User: What is the target, and where on it is the site?

Expert: It is a carrier domain-containing protein from Actinomycetes, possibly a single domain of it. The site spans helices and neighbouring loops, mixing hydrophobic side chains with polar and charged ones.

User: Here is the target: MENVTSVLDATLRAKIKSLVCEALRAEPGTVTLTSHFVDDHAADSLQFIDVLTSIERECDVLIDPQEMSRMTTLGGIYAVVAEAR

And here is the starting binder, a nanobody: QVQLVESGGGLVQAGGSLKVSCAASGRTSRILAMAWFRQAPGKEREFVSGILWDVISEYADSVKGRFTISRDNTKNTVSLQMDSLKPEDTAVYYCAASTRRYLSLPRRESYNYWGQGTQVTVSS

How are mutations judged?

Expert: Each is compared with the working design, the best so far. All structures and outcomes come from computed models of the complex, not from measurement. Numbering runs sequentially along each chain, with no antibody scheme.

User: The first round is I56L, in the binder's CDR2. What happens?

Expert: Computed binding goes up, and L56 enters the working design. Leucine lies against the same target residues as isoleucine: V38, D44, S45 and F48. Elsewhere, the backbone of binder L105 gains a hydrogen bond to target S45. Moving the side chain's branch point may let the nanobody settle more comfortably.

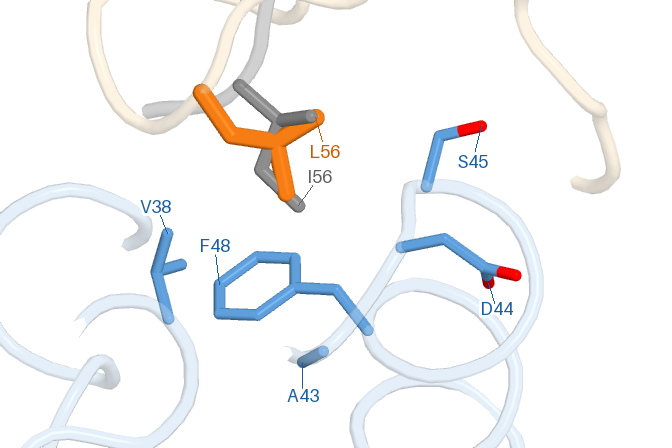
I56L beside target V38, D44, S45 and F48, with the old side chain gray, the new one orange and target residues blue. In every panel, a dashed line is a polar contact in that particular model; a bond that most other predictions lack is treated as absent in the text.

User: What about L56F at the same position?

Expert: It ranks far worse. Phenylalanine keeps leucine's partners, and binder Y102 gains contact with target T53. However, binder V55 loses target M68, and binder E58 loses both its hydrogen bonds to target S45. The larger ring probably nudges its neighbours out of place.

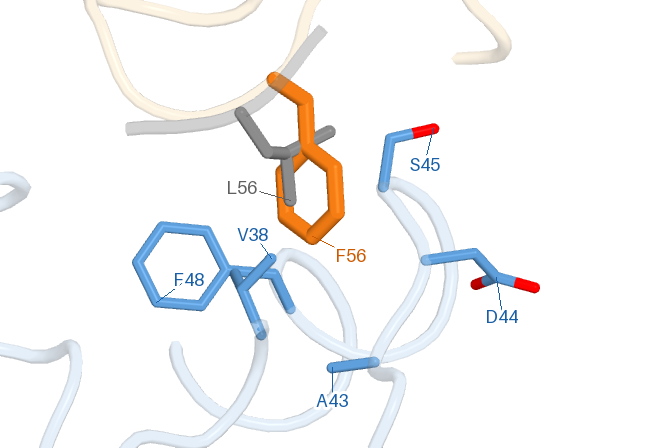
L56F with target V38, A43, D44, S45 and F48.

User: How does L32K, in CDR1, fare?

Expert: This one ranks better and is carried forward. Leucine rested on target P65 and M68, whereas lysine has no steady partner. Binder W53 gains target F48, I49 and L52 while leaving Q66. Binder L52 loses target M68, and binder D54 loses its hydrogen bond to target S69. The benefit may come from this rearrangement of CDR2.

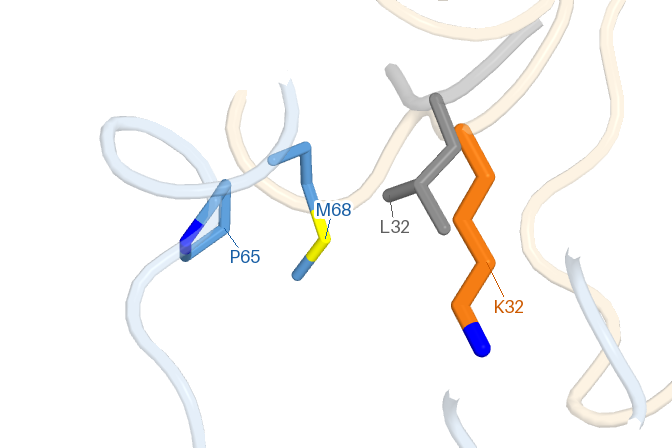
L32K with target P65 and M68.

User: And L56N?

Expert: Computed binding drops sharply. In the working design, binder L56 sits against target V38 and S45, but with asparagine there is no reliable placement of the nanobody. The two side chains are similar in size, so a polar amide may be a poor partner for the hydrophobic valine.

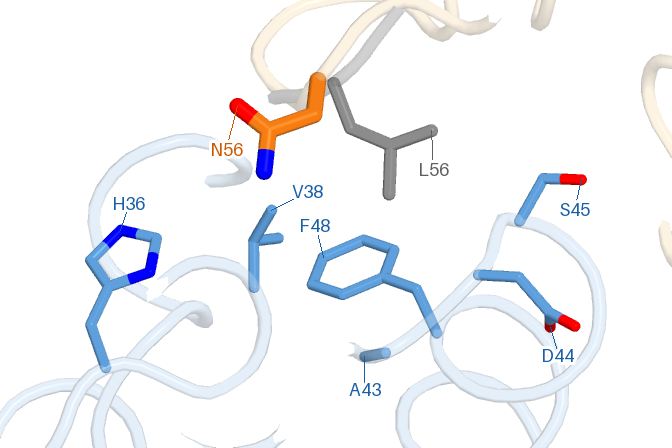
L56N, laid onto the earlier design's pose, with target H36, V38, A43, D44, S45 and F48.

User: What does L105Y do in CDR3?

Expert: The design ranks much worse. Binder L105 touches target S45 and hydrogen bonds to it through the backbone, while the tyrosine variant has no trustworthy pose. Tyrosine could in principle make the same backbone bond, so its bulky ring may be the difficulty.

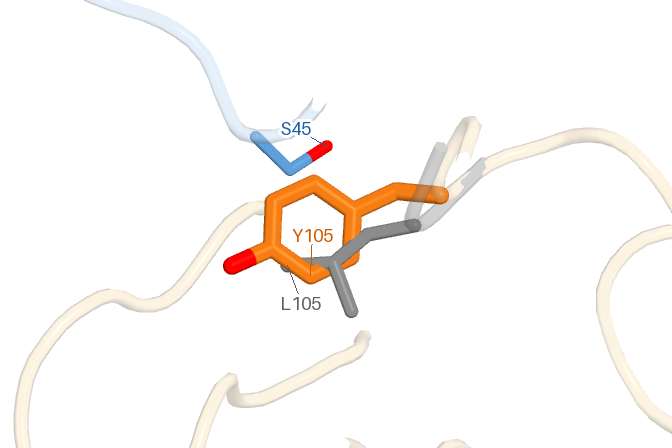
L105Y, laid onto the earlier design's pose, with target S45.

User: How about its neighbour, with S104M?

Expert: Computed binding falls a long way. Binder S104 nestles against target L46. Methionine might seem a natural partner for a leucine, yet the model cannot dock this variant with confidence. There may be room for only a small side chain.

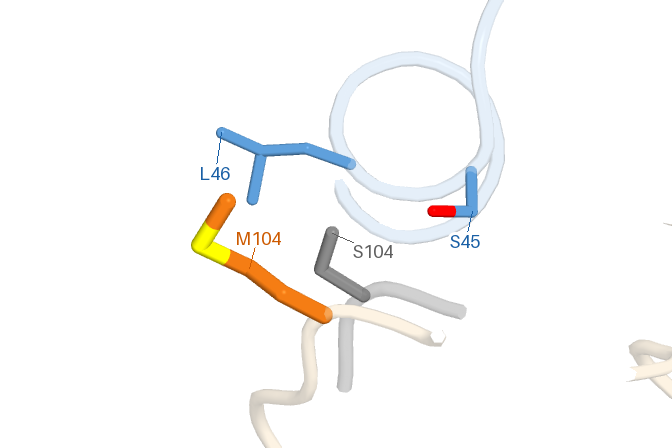
S104M with target S45 and L46.

User: What comes of L105T?

Expert: It ranks far below the working design. Leucine's contact and backbone bond with target S45 give way to an uncertain pose. Since both a larger and a smaller hydroxyl-bearing residue fare badly, leucine's shape and hydrophobicity may be what holds this stretch of CDR3 in position.

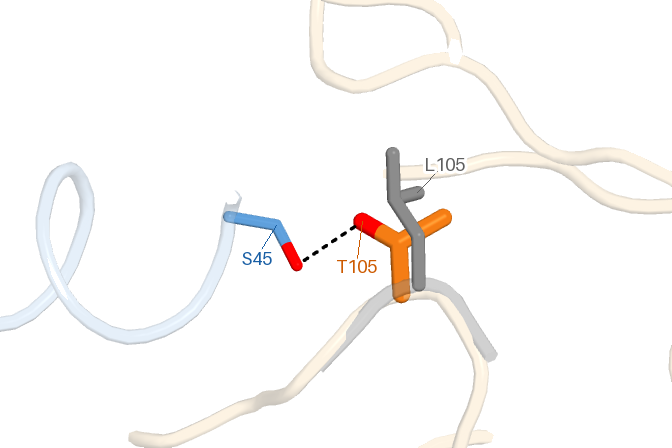
L105T with target S45.

User: Back in CDR2, what is the result of L56P?

Expert: Computed binding goes down steeply, and no dependable pose emerges. Proline is shorter than the leucine that reaches target V38 and S45. It also restricts the backbone and removes an amide hydrogen, which could distort the binder's strand.

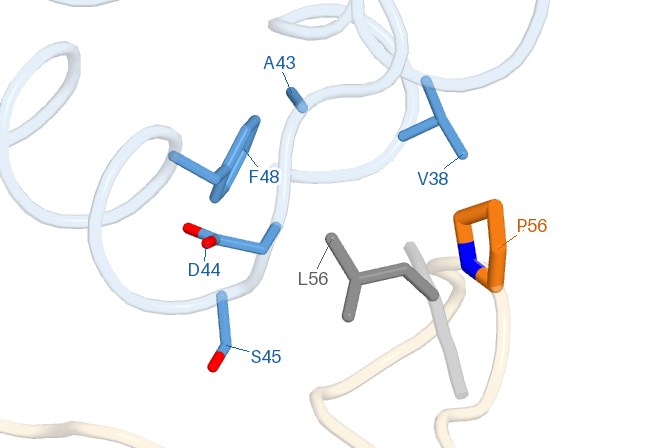
L56P, laid onto the earlier design's pose, with target V38, A43, D44, S45 and F48.

User: L56I restores the starting residue. How does it compare?

Expert: It ranks far worse. Where leucine meets target V38 and S45, isoleucine leaves the complex without a settled arrangement. The starting design did dock with isoleucine, but the binder now carries K32, so the preference may depend on context. The contacts don't explain the size of the drop.

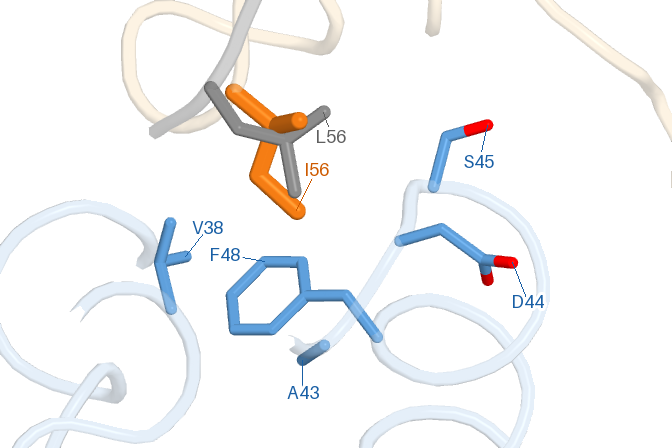
L56I with target V38, A43, D44, S45 and F48.

User: What happens with V55M?

Expert: There is a large fall in computed binding. Binder V55 fits against target F48, M68 and T72, and with methionine the placement becomes doubtful. Both residues are hydrophobic, which suggests that this spot suits a compact, branched side chain more than a long, flexible one.

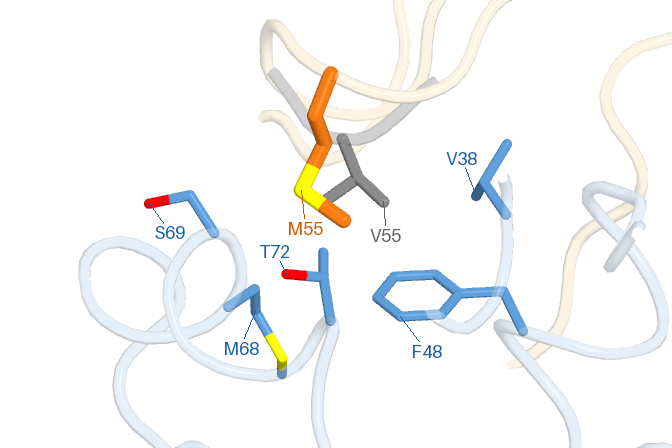
V55M with target V38, F48, M68, S69 and T72.

User: And L103G, in CDR3?

Expert: That variant ranks much worse. Binder L103 makes a hydrophobic contact with target I49, and the glycine version yields no convincing pose. Removing the side chain probably uncovers the isoleucine and makes the loop floppier as well.

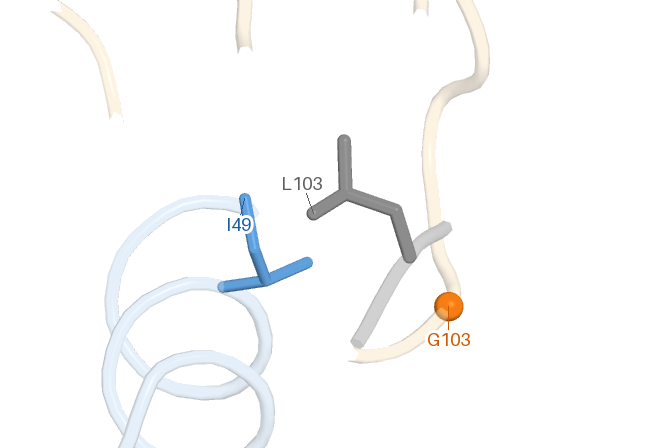
L103G, laid onto the earlier design's pose, with target I49.

User: What is the effect of R101T?

Expert: Computed binding goes down substantially. Binder R101 only grazes target I49 and T53 in the working design, as does threonine. The one contact lost is between binder V55 and target T72, so the contacts say little about why. In the starting design, this arginine forms a salt bridge with target E56, and losing its charge may matter.

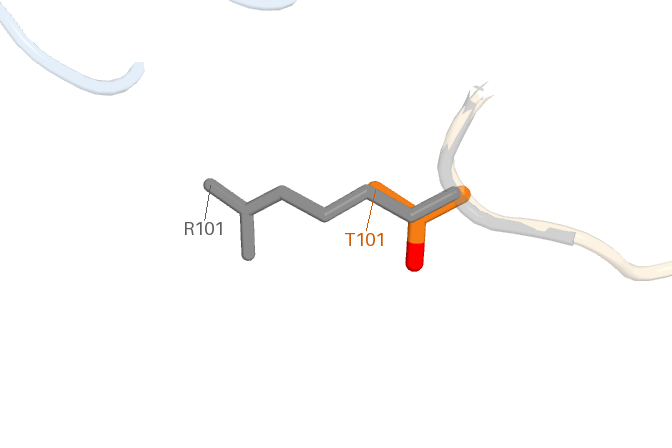
R101T, with no target residue near enough to be drawn.

User: How does D54V turn out?

Expert: It ranks far worse. Binder D54 makes only glancing contact with target S69, yet the valine variant cannot be placed reliably. So faint a contact doesn't account for that. Aspartate often stabilizes tight turns, which valine suits poorly, so the shape of CDR2 may be at stake.

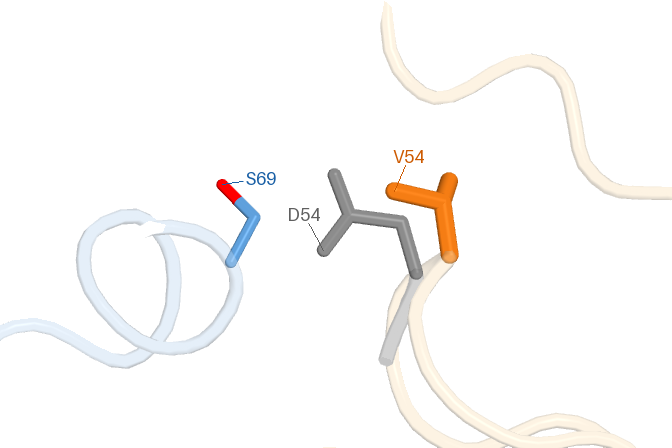
D54V with target S69.

User: What about E58N?

Expert: Computed binding declines sharply. Binder E58 hydrogen bonds to both the side chain and the backbone of target S45, while asparagine gives no credible pose. Being shorter and neutral, it may be unable to reproduce the way the carboxylate accepts those bonds.

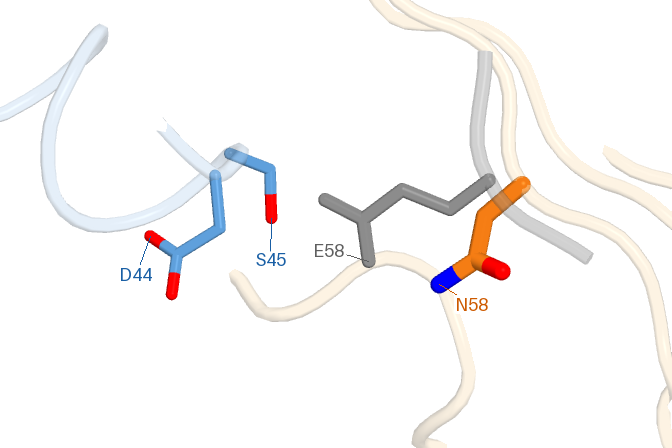
E58N with target D44 and S45.

User: What does W53N do in CDR2?

Expert: It ranks better, so N53 joins L56 and K32 in the working design. Tryptophan lay across target F48, I49, L52 and M68. Asparagine gives that up and hydrogen bonds to the backbone of target P65. Meanwhile, binder R30 comes to rest on P65, and binder K32 on both P65 and M68. The smaller residue seems to let CDR1 close in, outweighing the lost hydrophobic contact.

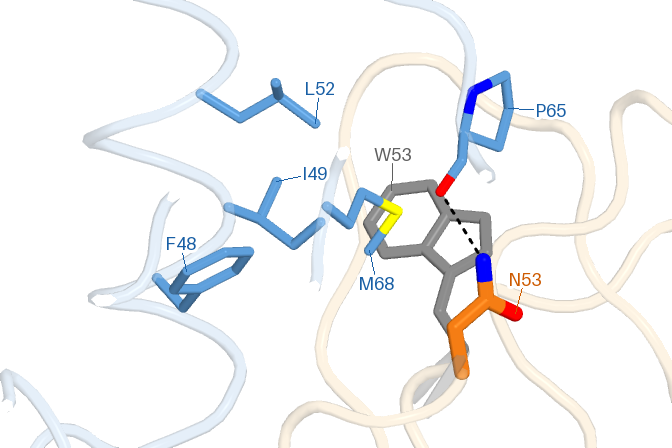
W53N with target F48, I49, L52, P65 and M68.

User: And E58H?

Expert: Computed binding goes down a great deal. Binder E58 lies near the like-charged target D44, and histidine would remove that repulsion, but the variant has no well-defined pose. As with asparagine, the likely cost is the pair of hydrogen bonds to target S45.

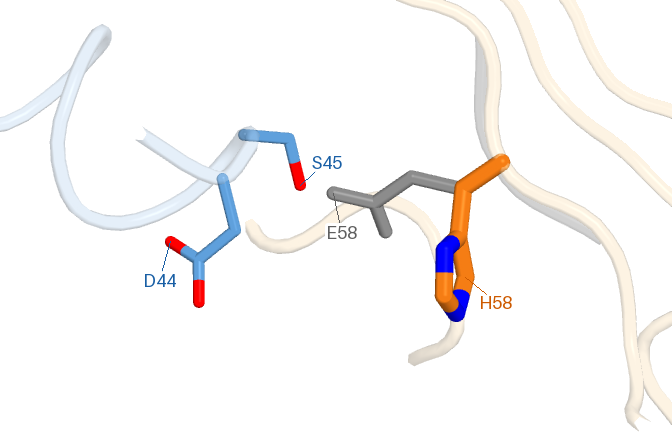
E58H, laid onto the earlier design's pose, with target D44 and S45.

User: Which design comes out best overall?

Expert: The one carrying L32K+W53N+I56L. It ranks far better than the start and has a confidently predicted interface, though whether it really binds is unknown.

Its sequence is: QVQLVESGGGLVQAGGSLKVSCAASGRTSRIKAMAWFRQAPGKEREFVSGILNDVLSEYADSVKGRFTISRDNTKNTVSLQMDSLKPEDTAVYYCAASTRRYLSLPRRESYNYWGQGTQVTVSS

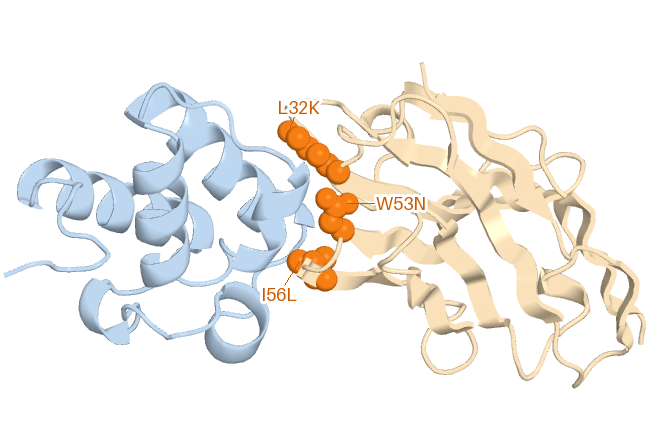
The whole final complex, with the target pale blue, the binder pale orange and the side chains that differ from the start as orange spheres.

User: What does this target want from a binder?

Expert: The predictions favor hydrogen bonds to target S45, supplied by glutamate at binder position 58 and the backbone of leucine at 105. Beside them, they favor closely fitted aliphatic side chains. Binder L52 covers target S45, F48, I49 and M68, binder V55 meets F48, M68 and T72, binder L56 meets V38, D44 and S45, and binder L103 rests on I49. A small serine at binder 104 suits target L46.

Around target P65, the models prefer asparagine at binder 53 to bond with the backbone, with the long side chains of binder R30 and K32 alongside. Binder R101 pairs with target E56 in this design, and binder Y102 touches target T53. Aspartate is favored over valine at binder 54, perhaps for the loop's shape. Binder positions 30, 52 and 102 are never varied, so their roles rest on contacts alone.

The predictions argue against extra bulk at binder 55, 56, 104 and 105, and against stripping the side chain from 103. They also disfavor asparagine, proline or isoleucine at 56, threonine at 101 or 105, and trading away E58 even though it sits near a like charge.